Q: The target is the bacterial glycine cleavage system H protein: MSETKYLETHEWYIVDGESFTVGISDFAQGELGDIVYVTLPEIGQEFSKGDAIVEVEATKTVADAYAPMDCVITEVNSNLETAPELINNDPVGDGWMVKAEIKEMDDSGMTYQQYESFIS

The starting antibody Fv, with each chain numbered sequentially, is: VH: QVQLVQSGAEVKKPGASVKVSCKGSGYTFKRHFMHWVRQAPGQRLEWIGEINPKSGDTKYNQKFKGRVTLTVDISASTAYMELSSLRSEDTAVYYCARASLYNIDALDIWGQGTLVTVSS VL: DVVMTQSPLSLPVTPGEPASISCRSSQSPPGSNRKPKVNWYLQKPGQSPQLLIYGTSNRASGVPDRFSGSGSGTDFTLKISRVEAEDVGVYYCMQRSDDTFTFGQGTKVEIK

Predicted complex (target, then binder):
Amino acid sequence: MSETKYLETHEWYIVDGESFTVGISDFAQGELGDIVYVTLPEIGQEFSKGDAIVEVEATKTVADAYAPMDCVITEVNSNLETAPELINNDPVGDGWMVKAEIKEMDDSGMTYQQYESFIS
Amino acid sequence: QVQLVQSGAEVKKPGASVKVSCKGSGYTFKRHFMHWVRQAPGQRLEWIGEINPKSGDTKYNQKFKGRVTLTVDISASTAYMELSSLRSEDTAVYYCARASLYNIDALDIWGQGTLVTVSS
Amino acid sequence: DVVMTQSPLSLPVTPGEPASISCRSSQSPPGSNRKPKVNWYLQKPGQSPQLLIYGTSNRASGVPDRFSGSGSGTDFTLKISRVEAEDVGVYYCMQRSDDTFTFGQGTKVEIK
Repeated sequence: MSETKYLETHEWYIVDGESFTVGISDFAQGELGDIVYVTLPEIGQEFSKGDAIVEVEATKTVADAYAPMDCVITEVNSNLETAPELINNDPVGDGWMVKAEIKEMDDSGMTYQQYESFIS
Repeated sequence: QVQLVQSGAEVKKPGASVKVSCKGSGYTFKRHFMHWVRQAPGQRLEWIGEINPKSGDTKYNQKFKGRVTLTVDISASTAYMELSSLRSEDTAVYYCARASLYNIDALDIWGQGTLVTVSS
Repeated sequence: DVVMTQSPLSLPVTPGEPASISCRSSQSPPGSNRKPKVNWYLQKPGQSPQLLIYGTSNRASGVPDRFSGSGSGTDFTLKISRVEAEDVGVYYCMQRSDDTFTFGQGTKVEIK
């Protein structure tokens, strides 16, 4: 298991072999407020780094979550369809959004310490 | 209050260069991508490029290939756009515009614009 | 390359009446499974553009609920349910395609 990495757009992701899991950070869910709806991608969809892969609807705004690298979606967290508040309650755990197969590895994400400095 | 304040109007001869500044205030400068957009008299808005203030990474409209350079000075919370080899058709108002944290394609705050006039 | 085409280019309206602006992209982004989205901006006379609608249908902060956006695929619409005098200006749609941001020609809304 690699360490958790962060994007400047406030996603966390964890690389495991040739795949990754992604969600939004605890900071992001706090800024967005209560999550009321999540639009997940289809399994098998291809995305390039920086593409919007998940749409998150909060009471104050609608936000996109972005792909950390070129990928193909392999899993979505279907629990978010009925319980989107999992993102508020456990953003890095049960609030995970998608898993994807890596097409082109990108190691430019921030460590937690770098991200903590970025948001402070 | 969040605002972007640009440098003043410029008059240039063909072949010269211009460098327009855009100072951000009221927000954390490094967290938001900065975009540049121009508008020639009576014409539509035209995207020039974007810069990530933290990394310095840029993307440019291919139309300006090799003539535009975007930079930032994080300590001064200031973005710069330099356009070289000026032509009369580069006469336009040049805007800086900040991207939203939640939707990086959405330009939520705009500078007041800088008129650049290119004439013999 | 994607071209964004707005219709109409000039829209004189009577205060209190509805207005509708169409925005059409020349093609769907190739190779992308991403849902097409459009942002809308208003440039009031003598002012910088301001964001009205993002992600096709979401109102930006402070935008009155008489503004609404809709659309899918290549066809998008901005509606103003009751035009007010402060709504005059030029409306632009915008889309990102192939890492390029492309604006429509603009629709000038004015009171007749």

A: All the structures and binding effects discussed here are computed predictions rather than measurements.

Q: Do R to W at heavy-chain position 31 and N to Y at 52 together give better affinity than the starting parent has?

A: No, predicted affinity is far poorer. In the parent, heavy-chain R31 rests against target F27, F118 and I119 and hydrogen-bonds to the I119 backbone, while heavy-chain N52 hydrogen-bonds to target E8. The variant cannot be placed reliably, and the two effects cannot be separated here.

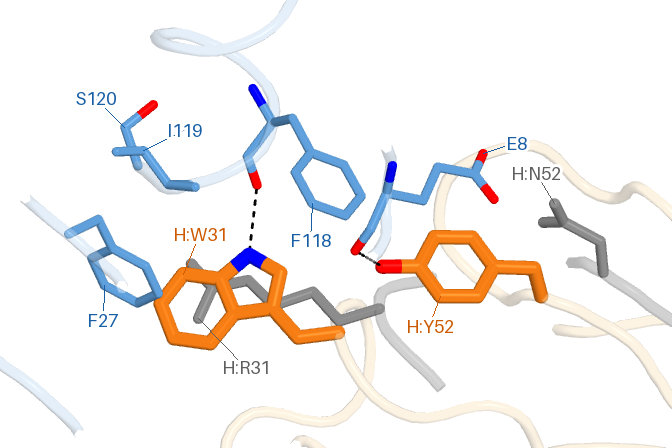
Heavy-chain R to W at 31 and N to Y at 52, with old side chains gray, new ones orange, and target residues including E8, F27 and F118 blue. The close-ups each come from a single predicted structure, whose polar contacts are dashed; the discussion ignores those that don't recur across predictions.

Q: If N to W at heavy-chain position 103 were made, would binding suffer?

A: Yes, predicted binding would suffer badly. Heavy-chain N103 hydrogen-bonds to target D64. Tryptophan may be too bulky for this polar spot, though no dependable pose emerges to confirm that.

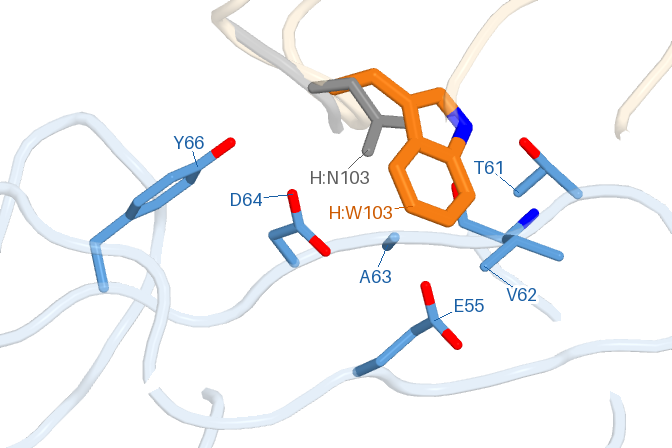
Heavy-chain N to W at 103, overlaid on the parent's pose near target E55, D64 and Y66.

Q: How would you characterise the impact on the bound state of R to S at heavy-chain position 31 with I to L at 104?

A: The modelled bound state is greatly destabilised, and its geometry is uncertain. Serine probably cannot reach the arginine's partners. Leucine may also fit differently where heavy-chain I104 touches target T9 and Y66 and makes a backbone hydrogen bond to Y66.

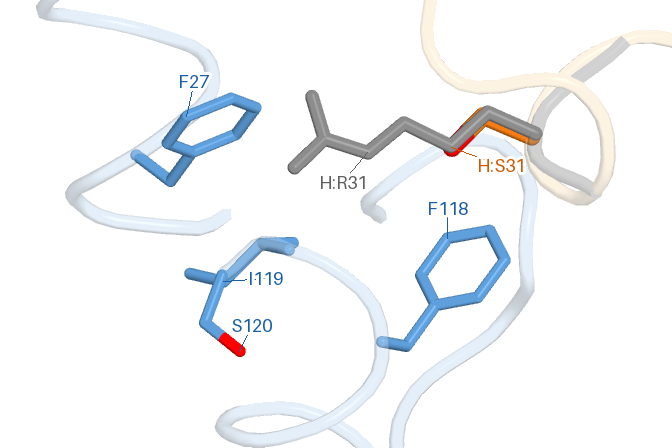
Heavy-chain R to S at 31, beside target F27, F118, I119 and S120.

Q: Describe the change in predicted affinity from K to T at heavy-chain position 30 with R to H at 31.

A: Predicted affinity falls sharply. Heavy-chain K30 hydrogen-bonds to the backbone of target S117 and, like heavy-chain R31, leans on target F118. Shortening both side chains plausibly loosens that grip, but the new contacts are unresolved.

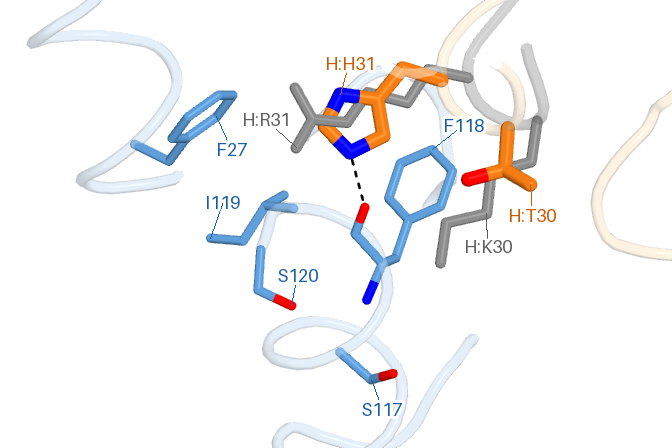
Heavy-chain K to T at 30 and R to H at 31, near target F27, S117 and F118.

Q: Give me a call on S to K at heavy-chain position 55: keep, cut, or indifferent?

A: Cut; predicted binding worsens greatly. Heavy-chain S55 only grazes target E8, and the variant has no trustworthy pose, so the contacts do not explain the loss.

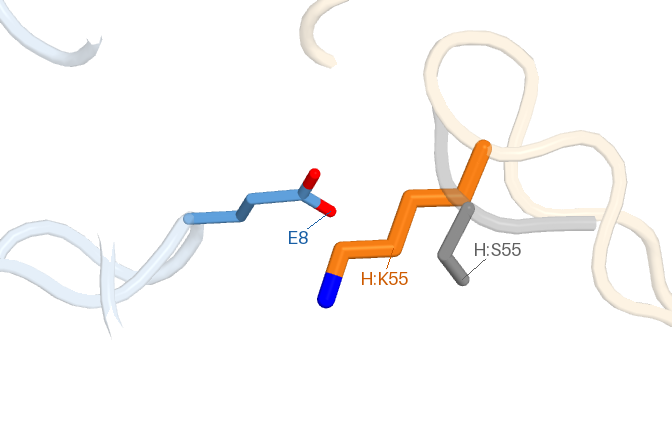
Heavy-chain S to K at 55, beside target E8.

Q: Suppose R to W at heavy-chain position 31 were introduced alone. What would happen to binding?

A: It would probably weaken a great deal, with no clear bound arrangement predicted. This replacement is therefore damaging even with position 52 untouched. A rigid ring apparently cannot reproduce arginine's combination of flexible packing and hydrogen bonding to the target backbone.

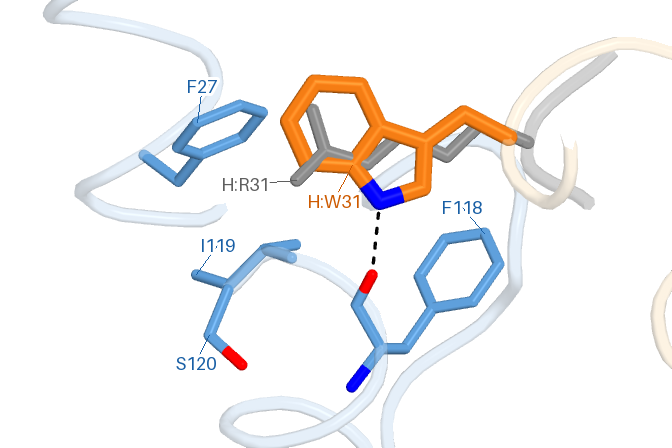
Heavy-chain R to W at 31, beside target F27, F118, I119 and S120.

Q: Does I to P at heavy-chain position 104 give better affinity than the parent has?

A: No, computed affinity is far poorer. Heavy-chain I104 holds target Y66 through packing and a backbone hydrogen bond. Proline lacks a backbone NH and constrains the loop, so it may disrupt both, although its placement is uncertain.

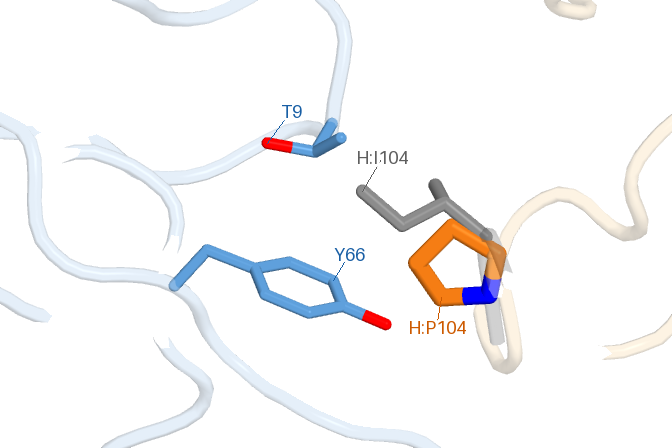
Heavy-chain I to P at 104, overlaid on the parent's pose near target T9 and Y66.

Q: If Y to S at light-chain position 54 were made, would binding suffer?

A: Yes, severely, according to the prediction. This framework tyrosine hydrogen-bonds to target T61 and the V62 backbone, and lies against V62. The variant yields no convincing complex; serine is presumably too short to do those jobs.

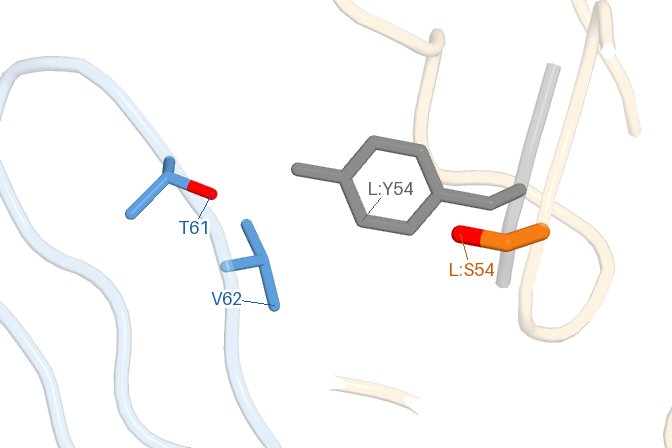
Light-chain Y to S at 54, beside target T61 and V62.

Q: How does K to F at heavy-chain position 54 affect the bound state?

A: The modelled bound state is stabilised, and this variant becomes the parent. Lysine touches target E8 and F118; phenylalanine keeps both and adds M110. An aromatic ring likely suits this partly hydrophobic patch better than a charged chain.

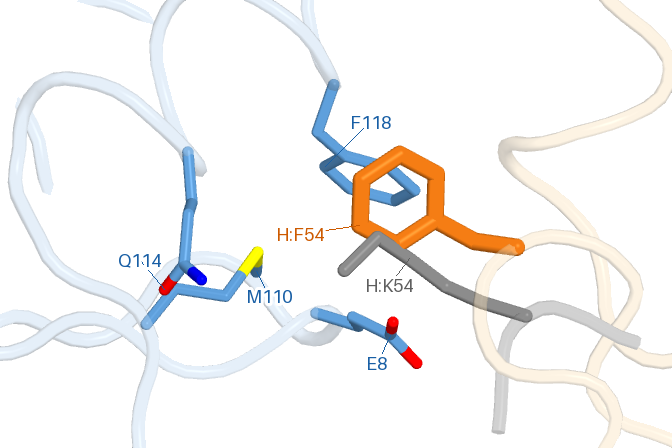
Heavy-chain K to F at 54, among target E8, M110, Q114 and F118.

Q: Describe the change in predicted affinity from K to F at heavy-chain position 30 with Y to F at 102.

A: Predicted affinity rises, and both replacements carry forward. Heavy-chain F30 stays against target F118 but gives up the hydrogen bond to S117. Heavy-chain F102 retains target E31, L32 and A63 and the backbone-to-backbone hydrogen bond with D64, and adds H10 and A28. Losing the hydroxyl may let the ring settle more snugly, but either replacement could account for the gain.

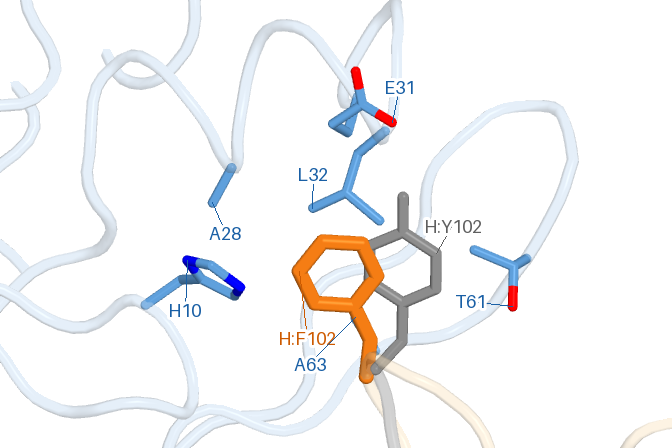
Heavy-chain Y to F at 102, among target H10, A28, E31, L32 and A63.

Q: Keep, cut, or indifferent on F to K at heavy-chain position 102?

A: Cut; expected binding is far worse. The ring occupies a largely nonpolar pocket around target A28, L32 and A63. No reliable pose is found for lysine, but burying its charge there is probably costly, even with target E31 nearby.

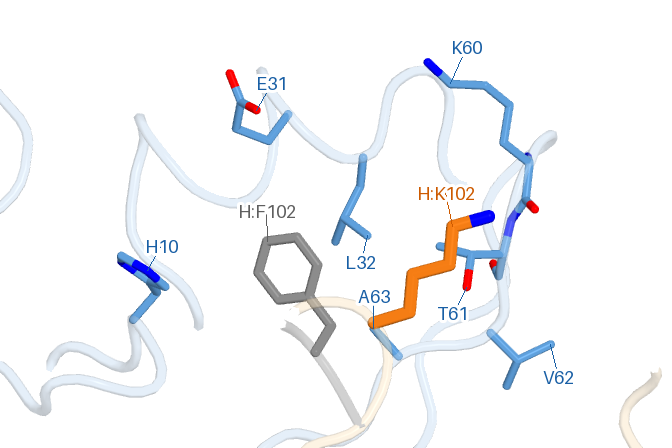
Heavy-chain F to K at 102, overlaid on the parent's pose near target H10, E31, L32 and A63.

Q: Suppose I to V at heavy-chain position 104 were introduced. What would happen?

A: Probably little change in predicted binding, so the parent stays. Valine preserves the packing and backbone hydrogen bond with target Y66, perhaps because it is beta-branched like isoleucine. Elsewhere, light-chain R34 loses its packing against target D51.

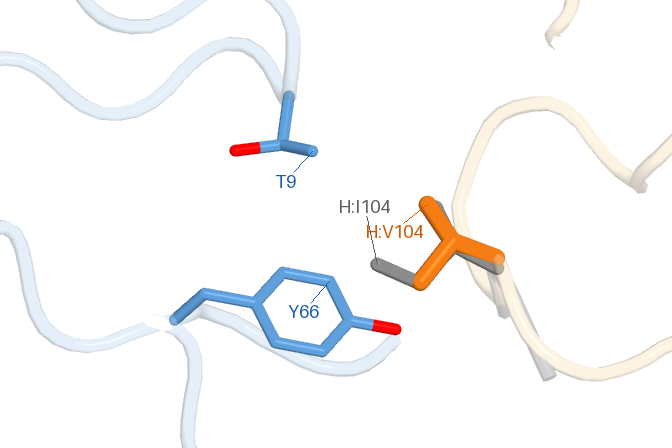
Heavy-chain I to V at 104, beside target T9 and Y66.

Q: Do N to K at light-chain position 33 and K to Y at 37 give better affinity than the parent has?

A: No, predicted affinity is poorer. Light-chain N33 meets target Q45 through packing and a backbone hydrogen bond, whereas lysine merely brushes E46 and D51. Light-chain K37 forms salt bridges with target E55 and D64, whereas tyrosine finds no lasting partner. Either loss could matter.

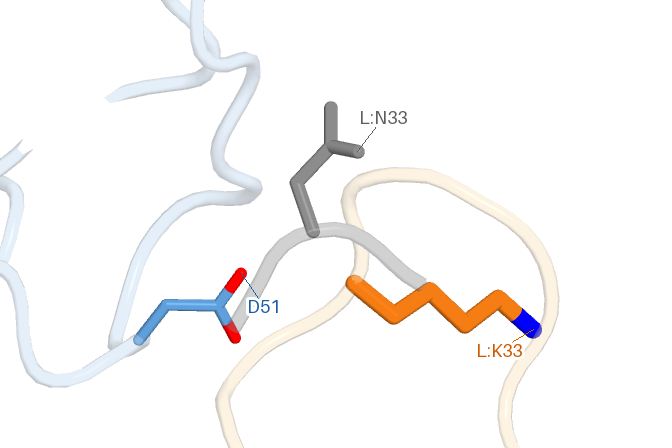
Light-chain N to K at 33 near target D51, with the parent overlaid on the variant's pose.

Q: If N to R at heavy-chain position 52 were made, would binding suffer?

A: No, predicted binding would improve greatly, making this the new parent. Asparagine's hydrogen bond to target E8 gives way to arginine packing against it. Heavy-chain F33 gains contact with target E8 and T9, and heavy-chain S55 gains a backbone hydrogen bond to E8, while heavy-chain F54 loses touch with it. Charge attraction and this rearrangement may both help, although no salt bridge is modelled there.

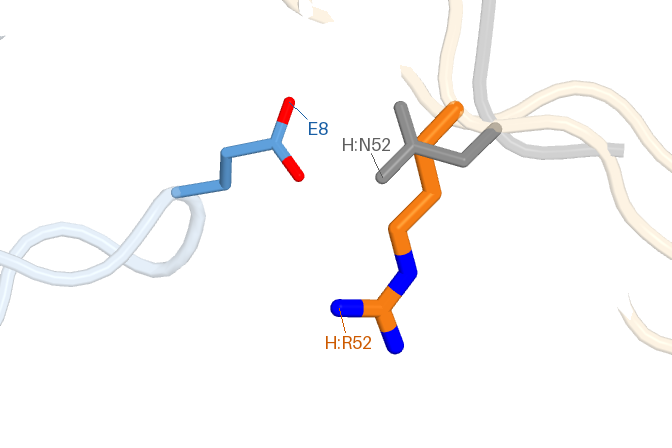
Heavy-chain N to R at 52, beside target E8.

Q: How would you characterise the impact of F to Y at heavy-chain position 54?

A: The computed stability of the bound state is essentially unaltered, and phenylalanine stays. It now touches target M110, S117 and F118, while tyrosine keeps only F118. That suggests a ring against F118 is what counts.

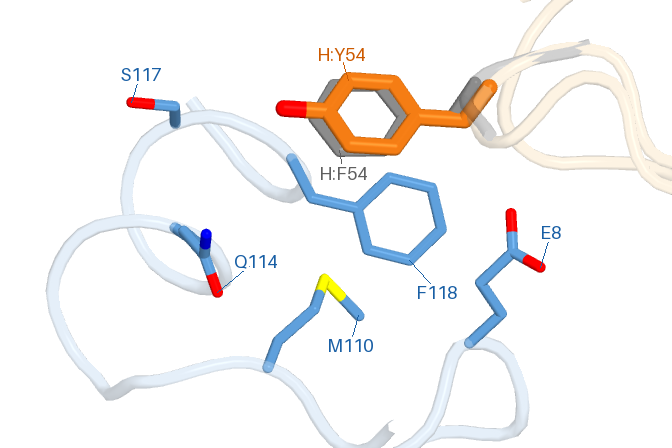
Heavy-chain F to Y at 54, near target M110, S117 and F118.

Q: Describe the change in predicted affinity from R to H at light-chain position 34.

A: Predicted affinity holds about steady, so arginine remains. Its salt bridge to target D51 is exchanged for histidine packing against F47 and D51, which may compensate.

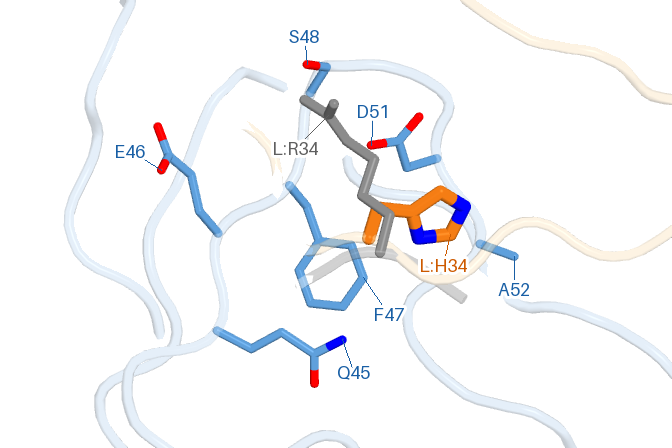
Light-chain R to H at 34, near target F47, S48 and D51.

Q: Give me a call on R to Q at heavy-chain position 52 with F to I at 102.

A: Cut; predicted binding worsens greatly. Glutamine still touches target E8 but carries no charge. Isoleucine keeps the pocket contacts but loses the backbone hydrogen bond with target D64. Hydrogen bonds from heavy-chain I104 to target Y66 and light-chain R96 to target G50 also disappear, as does heavy-chain F33's contact with target E8. New packing of heavy-chain L101 against target F27 and E31 evidently falls short of compensating. Neither replacement can be blamed alone.

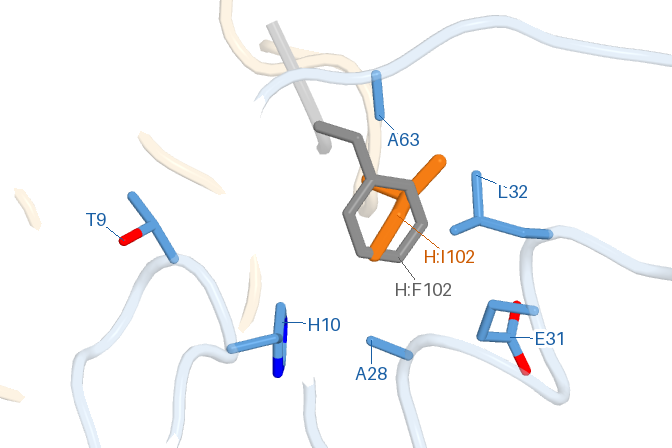
Heavy-chain F to I at 102, among target H10, A28, E31, L32 and A63.

Q: Which variant is best overall?

A: The one carrying heavy-chain F30, R52, F54 and F102, which is predicted to bind far better than the start, with a confidently modelled interface: VH: QVQLVQSGAEVKKPGASVKVSCKGSGYTFFRHFMHWVRQAPGQRLEWIGEIRPFSGDTKYNQKFKGRVTLTVDISASTAYMELSSLRSEDTAVYYCARASLFNIDALDIWGQGTLVTVSS VL: DVVMTQSPLSLPVTPGEPASISCRSSQSPPGSNRKPKVNWYLQKPGQSPQLLIYGTSNRASGVPDRFSGSGSGTDFTLKISRVEAEDVGVYYCMQRSDDTFTFGQGTKVEIK

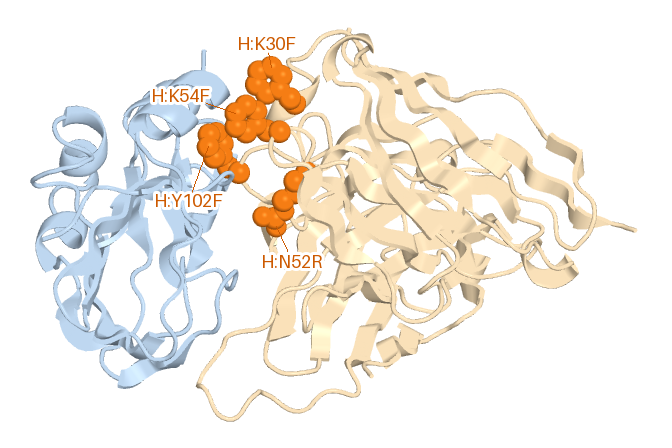
The whole final complex, with the target pale blue, the binder pale orange and side chains that differ from the start as orange spheres.

Q: What does this target want from a binder?

A: On the heavy chain, the predictions favor arginine at 52 beside target E8, arginine at 31 against target F27, F118 and I119, and an aromatic ring at 54 against target F118. Phenylalanines at heavy-chain 30 and 102 are favored as a pair, the latter filling the pocket around target L32. Alongside it, asparagine suits 103, and isoleucine or valine suits 104.

On the light chain, they favor Y54 against target T61 and V62, and retaining N33 and K37 together, facing target Q45 and the acidic E55 and D64 respectively. Light-chain 34 accepts arginine or histidine.

They disfavor tryptophan at heavy-chain 31 or 103, lysine at 55 or 102, proline at 104, glutamine at 52 combined with isoleucine at 102, and serine at light-chain 54.